Side-chain replacements in a minibinder against a HigB family toxin

The target was a HigB family toxin from Enterobacterales, represented by a sequence that may cover only one domain of the protein.

Target sequence: MAMMVTNTKLIAEYSKKHNQASGALRSWLDETKRANWSNFHDIRASYRHADYVDGLVIFNINGNNHRLVVEVQYVGKYVVVKWIGTHAEYDKKNRKGGFKL

Starting sequence of the 93-residue minibinder: MAKKLTKKEEIAQIIYRLVQLMKKNGFMENLSKEEWEDLASGLKVDKNDIAVIPDEKKIFKHLKVIKKFVDTVDDEDEKKELLKDYKKLKKAQ

Predicted complex (target, then binder):
């Protein structure tokens, strides 16, 4: 069963403000909708630099320029977009104790 | 994760996803007591992270409620995917 991605309005809004990320975000979205992830290992097979922090998965978008933070529900096969920002915004937020989304 | 899901297991995962999304979207507040109990009590996960629906008849009794949830979804891409799930359930009842 392929993954369903929810709360994609965050991606759409971010892409309007950061046009250089729009292509990579679209590719991530299309690839994720075709994926069937059963665990984090499956994610790392496709996204080798993905991180797992406090129950969230963090993707690097367009190299290290942007971070995409999602919740993955492996049983239900759905992904909830929780946050997206620049690398610097991610580092600042992470230093304050991570993502309380 | 070489294990391929049976048709029954696949249907159970679809049920699990739909009800969890109903919960995340606050839709469960719109349900009668019977609807809430039948839909909420049927959600279990085994040790292998596979959804288990002990009594599918209780879920199939409320397909109209599930369709009503799908109809409330504003995001058109998300709604299309949820309609695919709904149609699979309707076919499987």
């Amino acid at each position: 069963m392929a993954m369903m991605v929810t709360n994609t309005k965050l991606i759409a809004e971010y892409s309007k403000k950061h046009n250089q990320a729009s292509g990579a975000l679209r590719s991530w979205l299309d690839e994720t909708k075709r994926a069937n992830w059963s665990n984090f290992h499956d994610i790392r097979a496709s996204y080798r630099h993905a991180d797992y922090v406090d129950g969230l998965v963090i993707f690097n978008i367009n190299g290290n320029n942007h971070r995409l933070v999602v919740e993955v529900q492996y049983v239900g096969k759905y992904v909830v977009v929780k946050w997206i920002g620049t690398h610097a915004e991610y580092d600042k937020k992470n230093r304050k104790g991570g993502f309380k989304l | 994760m070489a294990k391929k899901l049976t048709k029954k297991e696949e249907i159970a995962q679809i049920i699990y996803r739909l009800v969890q999304l109903m919960k995340k979207n606050g839709f469960m507040e719109n349900l009668s007591k019977e609807e809430w109990e039948d839909l909420a009590s049927g959600l279990k996960v085994d040790k292998n992270d596979i959804a288990v629906i002990p009594d599918e008849k209780k879920i199939f009794k409320h397909l109209k409620v599930i369709k009503k949830f799908v109809d409330t979804v504003d995001d058109e891409d998300e709604k299309k995917e949820l309609l695919k799930d709904y149609k699979k359930l309707k076919k499987a009842q």

The site combined two stretches of the target. One was the N-terminal segment, running from M1 through a short strand at M4 to T6 and into a helix at T8. The other included the loop at V75 and G76 and the following strand, which carried K77 and Y78. In the starting model, binder helix 1 lay against the second stretch and reached the target's N-terminus, while helix 4 met target M4 and T6. Every structure and every effect on binding described here was computed, and none was measured. Each mutant was compared with the parent sequence, meaning the best design at that point.

1. Replacing R with W at position 17, in binder helix 1, was predicted to impair binding. In the parent sequence, R17 rested against target M1, M4, G76 and Y78 and formed hydrogen bonds to the target backbone at A2, G76 and K77. The mutant could not be placed on the target with confidence. Arginine combines a flexible stem with a tip that can donate hydrogen bonds to several backbone carbonyls, and a rigid indole probably could not reproduce that arrangement. R17 was retained.

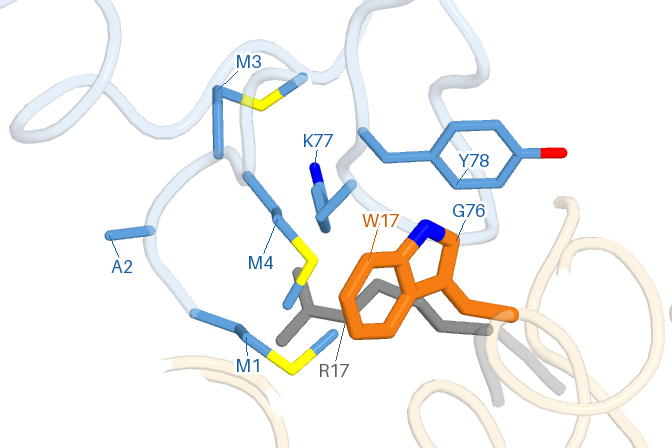
R to W at position 17, with the mutant laid onto the parent's pose, the old side chain in gray, the new one in orange, and target M1 to M4, G76, K77 and Y78 in blue. Throughout, dashed lines are the polar contacts of just the one model drawn; the description keeps to bonds found in a majority of the models.

2. The replacement of Q with M at position 20 left predicted binding essentially unchanged. At this helix 1 position, both side chains lay against target Y78. They are of similar length, so the contact seemed to depend more on reaching the ring than on polarity. The parent sequence was kept.

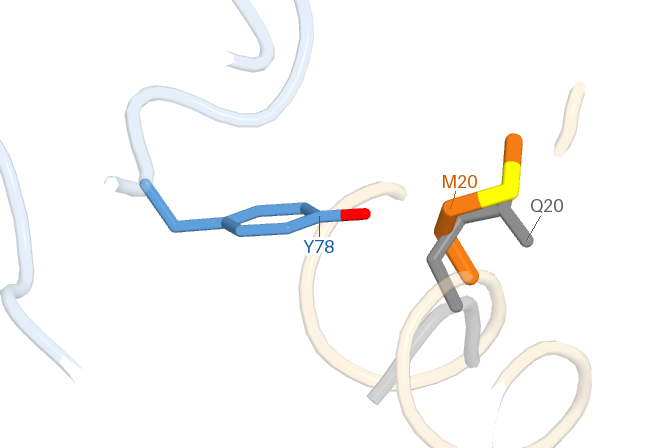
Q to M at position 20, beside target Y78.

3. A mutant carrying R to T at position 17 was expected to be a weaker binder. It yielded no reliable binding geometry. Threonine is too short to span the distance between the target's N-terminus and the backbone at G76 and K77, as arginine did. With both a large and a small substitute disfavored, the position appeared to need the reach and hydrogen bonding of arginine, which stayed in place.

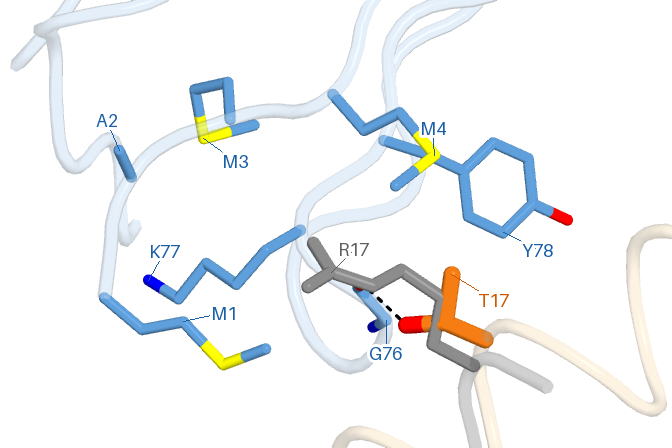
R to T at position 17, with target M1 to M4, G76, K77 and Y78.

4. Changing A to W at position 51, in a binder loop, was computed to be unfavorable. A51 had only grazed target V75, and the placement of the tryptophan mutant was uncertain. The large ring may have crowded the target loop or disturbed the binder's own, although so faint a contact could not establish the cause. The replacement was dropped.

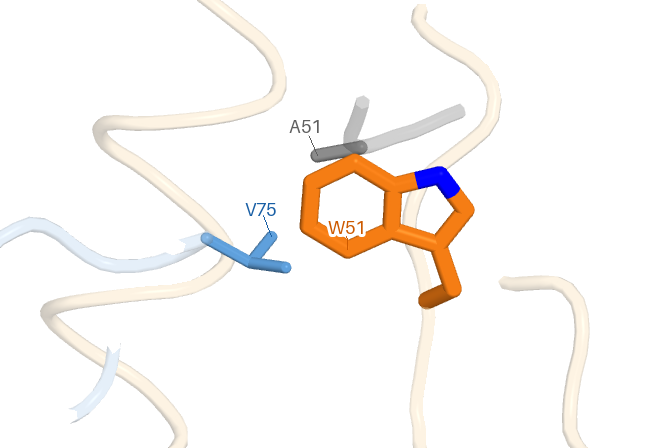
A to W at position 51 near target V75, with the mutant laid onto the parent's pose.

5. With K to N at position 24, in helix 1, the modelled interface was about as good as before. K24 had formed a salt bridge with target E71 and leaned on target Y78, whereas N24 made a hydrogen bond to Y78. Either the new bond offset the loss or the salt bridge contributed little, as is common for ion pairs exposed to water. The parent sequence did not change.

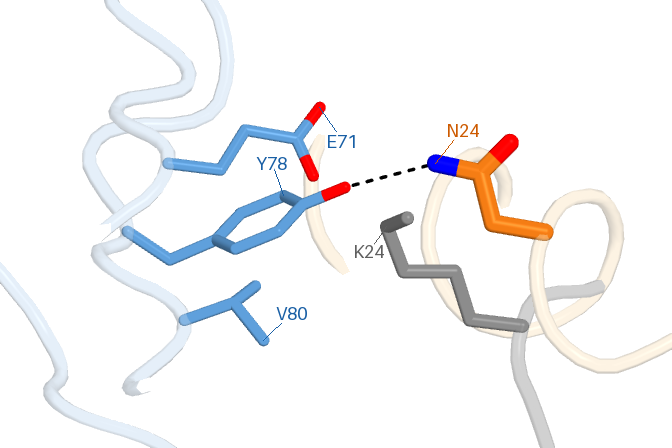
K to N at position 24, with target E71, Y78 and V80.

6. The replacement of L with R at position 21 was predicted to destabilize the complex. L21, in helix 1, had made a nonpolar contact with target Y78, and no dependable model of the bound mutant emerged. A long, charged side chain was probably hard to accommodate where leucine had covered the aromatic ring. Leucine was kept.

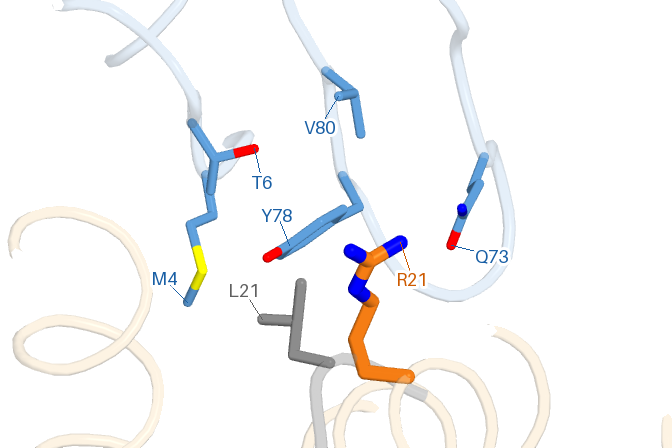
L to R at position 21, with target M4, T6, Q73, Y78 and V80.

7. The modelled interface improved with E to D at position 81, in binder helix 4. Both acids contacted target M4, so the replacement preserved the charge and the contact while shortening the side chain by one methylene group. Elsewhere, binder Q20 gained a hydrogen bond to target Q73. The shorter residue may have let the binder settle a little differently, but its own contacts did not explain the gain. This mutant became the parent sequence.

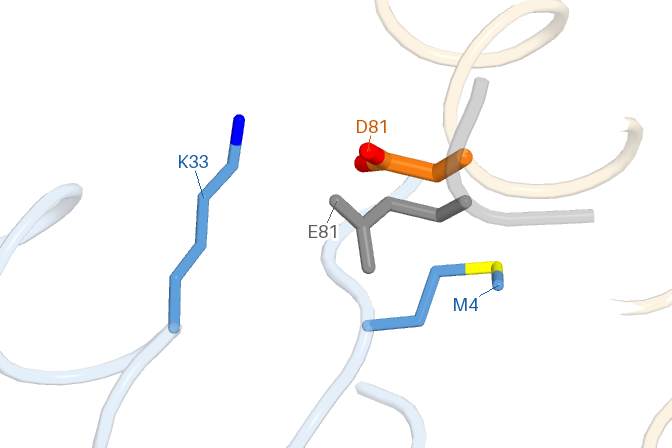
E to D at position 81, with target M4 and K33.

8. Exchanging Y for H at position 16, in helix 1, was expected to give a weaker binder. Y16 had covered target V75 and G76, whereas the histidine mutant had no well-defined position on the target. Valine and glycine offer a small nonpolar patch and accessible backbone, which a broad tyrosine ring plausibly covered better than a smaller, more polar imidazole. Y16 remained.

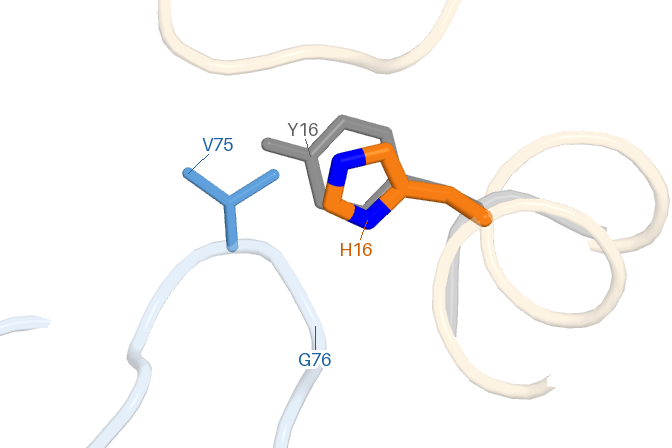
Y to H at position 16, beside target V75 and G76.

9. The charge reversal E to K at position 78, in helix 4, was computed to be strongly unfavorable. In the current parent sequence, binder E78 lay against target T6 and formed hydrogen bonds to the backbone of target N7 and T8 and to the T8 side chain. The mutant could not be positioned reliably. A carboxylate suits the exposed backbone NH groups at the start of a helix. Lysine cannot accept those bonds with its side chain, and it may also have been repelled by target K9. The replacement was discarded.

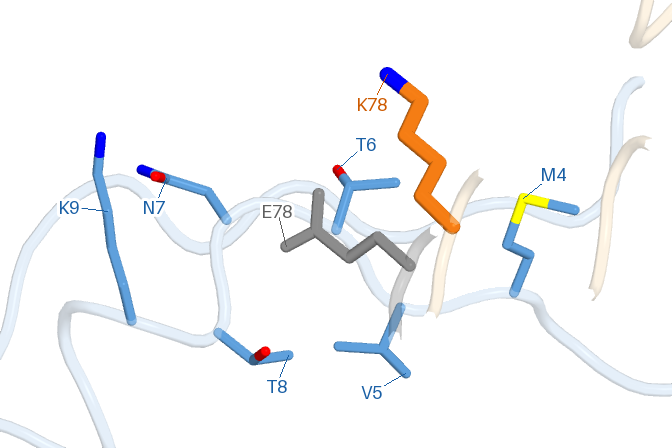
E to K at position 78, with the target segment from M4 to K9.

10. Replacing L with I at position 21 was predicted to be neutral. Isoleucine touched target Y78 just as leucine had. In contrast to the arginine tried earlier, it preserved both size and nonpolar character, which suggested that the exact branching mattered little. The parent sequence kept L21.

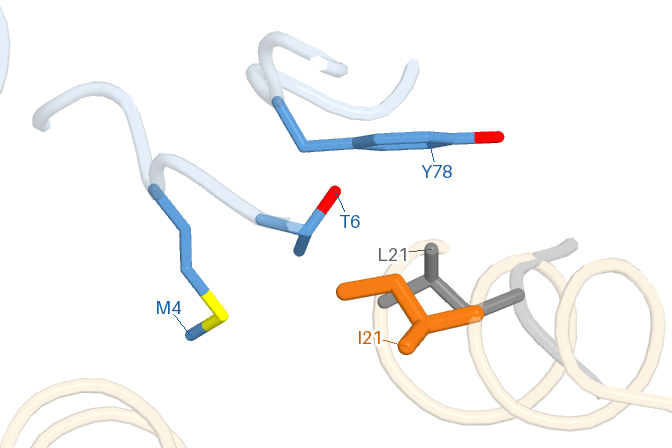
L to I at position 21, with target M4, T6 and Y78.

11. The modelled interface deteriorated sharply with D to M at position 81. D81 had contacted target M4, and the mutant gave no trustworthy bound arrangement. Methionine might seem a natural partner for another methionine, yet both acids had fared better here. A plausible inference was that the negative charge mattered, perhaps because target K33 lay nearby. D81 was retained.

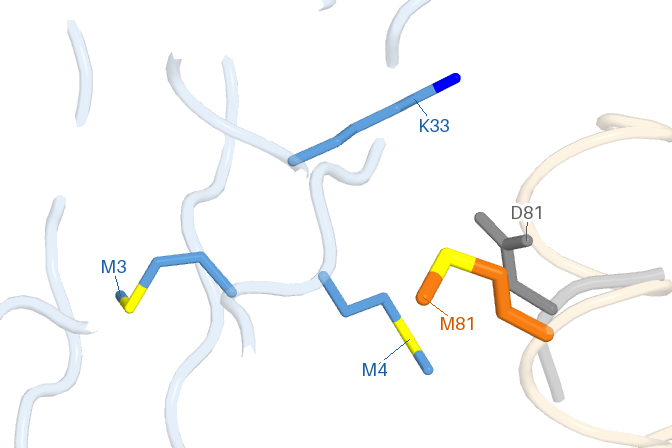
D to M at position 81, with target M3, M4 and K33.

12. Shortening L to A at position 21 was predicted to impair binding severely. The parent's leucine reached target Y78, but with only a methyl group there, the binding mode could not be resolved. Alanine favors helices, so lost packing was a likelier cause than a loss of helical tendency. Together with the arginine and isoleucine mutants, this pointed to a need for nonpolar bulk, and L21 stayed.

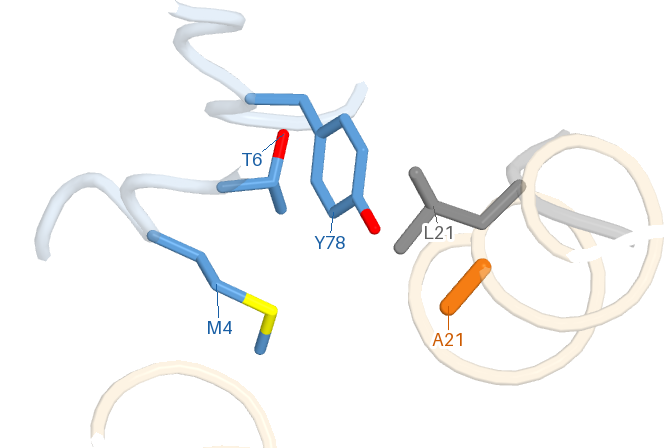
L to A at position 21, with target M4, T6 and Y78.

13. The replacement of K with L at position 24 was predicted to stabilize the complex. The salt bridge to target E71 disappeared, and L24 only brushed target Y78 and V80. Other contacts shifted: binder L21 now reached target T6 and binder E78 settled against target T8, while binder Q20 lost its hydrogen bond to target Q73. As with asparagine, the salt bridge appeared dispensable. The gain may have come from a closer fit of neighboring residues once a nonpolar side chain bordered this patch. The mutant, carrying L24 and D81, became the parent sequence.

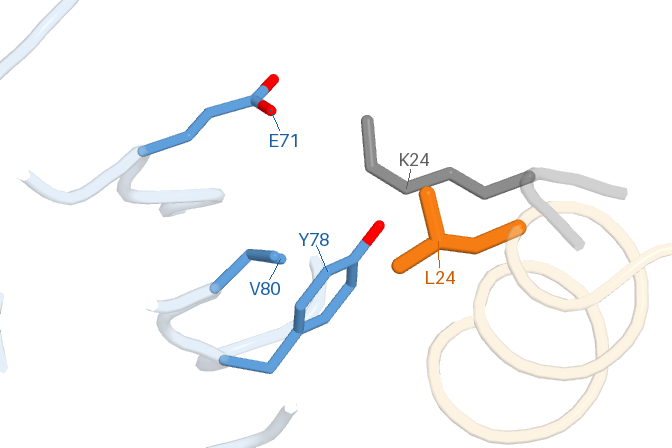
K to L at position 24, with target E71, Y78 and V80.

14. A mutant with E to D at position 78 was expected to be a much weaker binder. E78 had lain against target T6 and T8 while hydrogen bonding to the N7 and T8 backbone and the T8 hydroxyl. No convincing complex was obtained with aspartate. Because the charge was unchanged, the likely problem was a carboxylate held short of its partners. The same shortening had been computed to help at position 81, which showed how much a conservative replacement depended on its setting. E78 was kept.

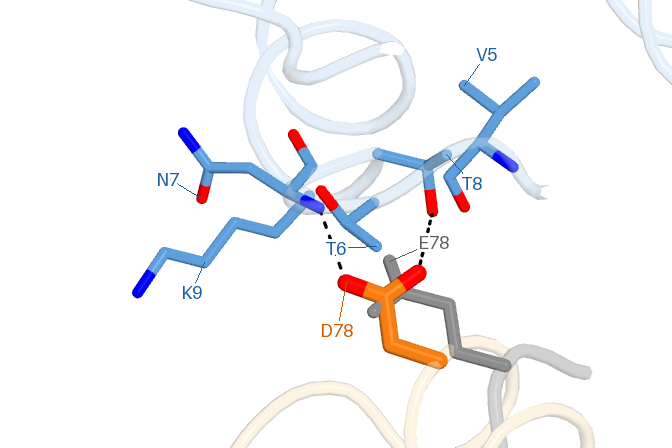
E to D at position 78, with the target segment from V5 to K9.

15. Changing D to G at position 49, in a binder loop, made no appreciable difference to predicted binding. Both residues were only marginally in contact with target V75. The side chain could thus be removed without evident cost, suggesting that it contributed little at this edge of the interface. The replacement was not carried forward.

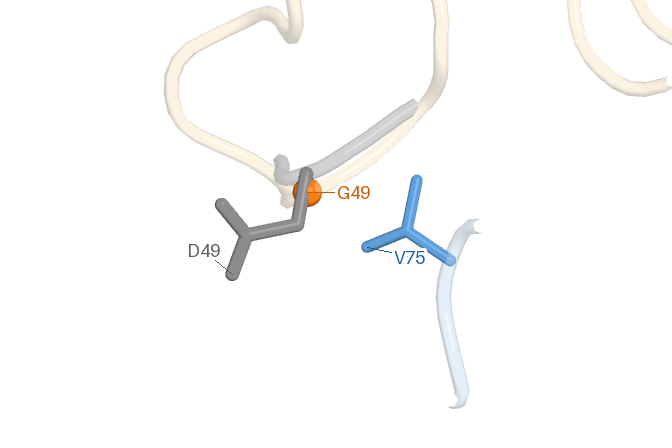
D to G at position 49, near target V75.

16. Replacing D with H at position 75, in the binder loop before helix 4, was computed to be unfavorable. In the parent sequence, D75 made only glancing contact with target T8. H75 formed a hydrogen bond to T8 and rested against target K9, so the added contacts did not account for the outcome. Removing a negative charge near K9 may have cost more than they returned. D75 was retained.

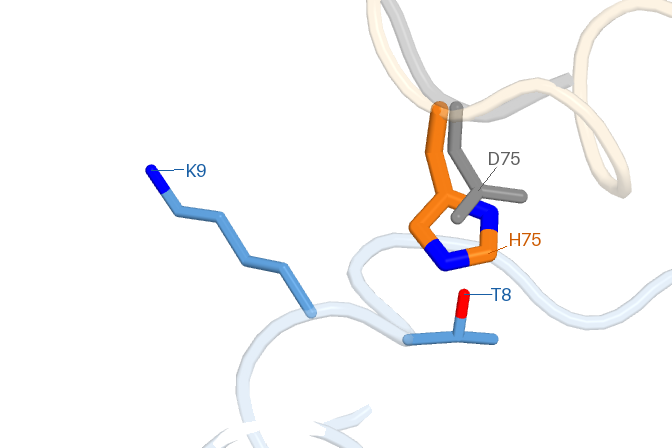
D to H at position 75, with target T8 and K9.

17. The replacement of E with K at position 78, now made in the parent sequence containing L24, was again predicted to destabilize the complex greatly. Glutamate had engaged target T6, N7 and T8, and the lysine mutant once more lacked a credible placement. Its poor showing in both backgrounds supported a local mismatch between a positive charge and the start of the target helix. The parent sequence stood.

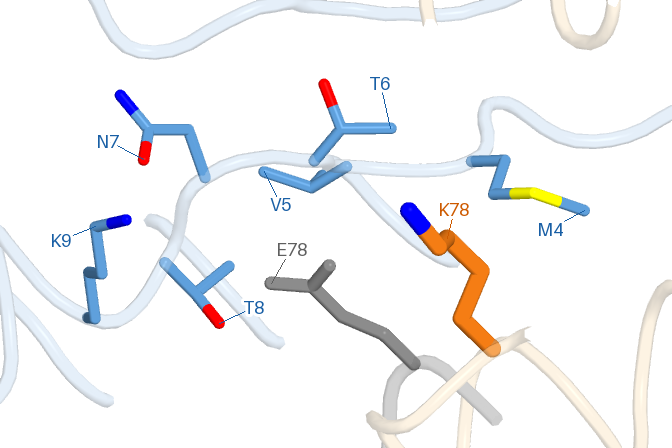
E to K at position 78, alongside target M4, V5, T6, N7, T8 and K9.

18. A mutant with E to F at position 78 was expected to bind about as well as the parent sequence. F78 gave up the hydrogen bonds to target N7 and T8 and lay against target M4 and T6. Binder D77 gained a salt bridge with target K33, while binder L21 lost contact with T6. The glutamate's hydrogen bonds were therefore not indispensable. Nonpolar packing and the new ion pair seemed to provide compensation that lysine and aspartate had not. Without a net gain, E78 remained.

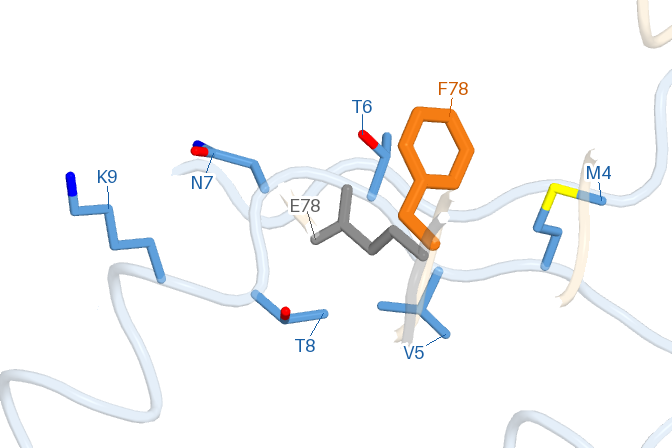
E to F at position 78, with the target segment from M4 to K9.

19. Replacing Q with T at position 13, in helix 1, was predicted to improve binding greatly. Q13 had touched target M1 and formed a hydrogen bond to the backbone of target V75. T13 lost that bond but fitted against M1, G76 and K77. New contacts also appeared between binder A2 and target N36 and between binder L5 and target M1. Binder L24 closed onto target V80, while binder R17 no longer touched M1. The compact threonine may have allowed helix 1 and the binder's N-terminus to sit closer to the target. The replacement was adopted.

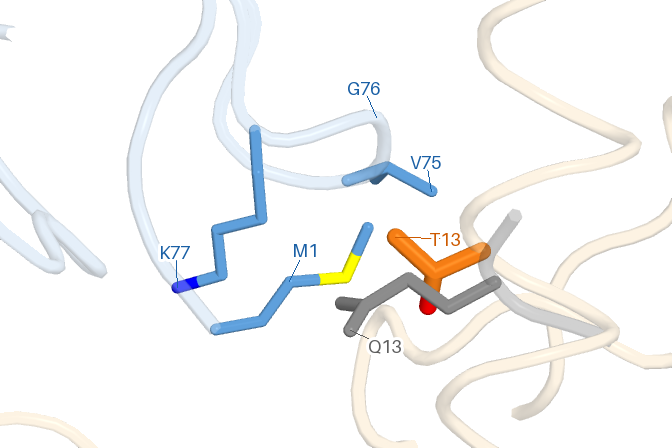
Q to T at position 13, with target M1, V75, G76 and K77.

The best design combined Q to T at position 13, K to L at position 24 and E to D at position 81. It was expected to be a much stronger binder than the starting design, and its interface was modelled with confidence. In that model, binder D81 also formed a salt bridge with target K33.

Final sequence: MAKKLTKKEEIATIIYRLVQLMKLNGFMENLSKEEWEDLASGLKVDKNDIAVIPDEKKIFKHLKVIKKFVDTVDDEDEKKDLLKDYKKLKKAQ

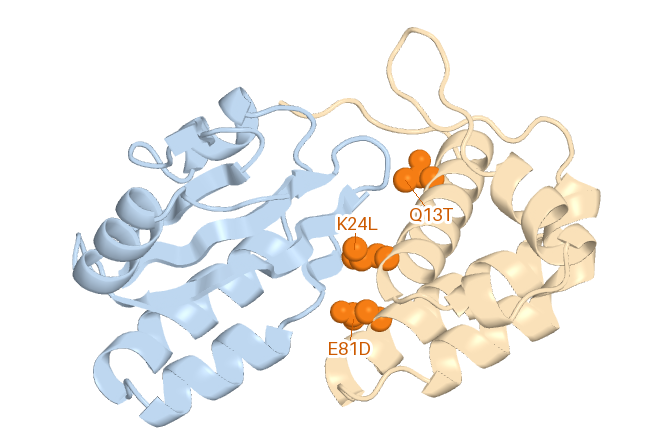
The whole final complex, with the target in pale blue, the binder in pale orange and the side chains that differ from the start as orange spheres.

Overall, the predictions favored a binder whose helix 1 fitted closely along target V75 to V80. The preferred side chains were a compact threonine at position 13, a broad aromatic ring at 16 over target V75 and G76, and arginine at 17 to bond with the target backbone. Position 21 called for leucine or isoleucine against target Y78, and leucine at 24, beside target V80, was preferred to a salt-bridging lysine. In helix 4, the predictions favored a short acid at 81, near target M4 and K33, and a glutamate at 78 long enough to reach target N7 and T8, with phenylalanine a comparable alternative. Position 20 tolerated methionine, and position 49 tolerated glycine. The computed outcomes argued against tryptophan or threonine at 17, histidine at 16 or 75, arginine or alanine at 21, tryptophan at 51, lysine or aspartate at 78, and methionine in place of the acid at 81.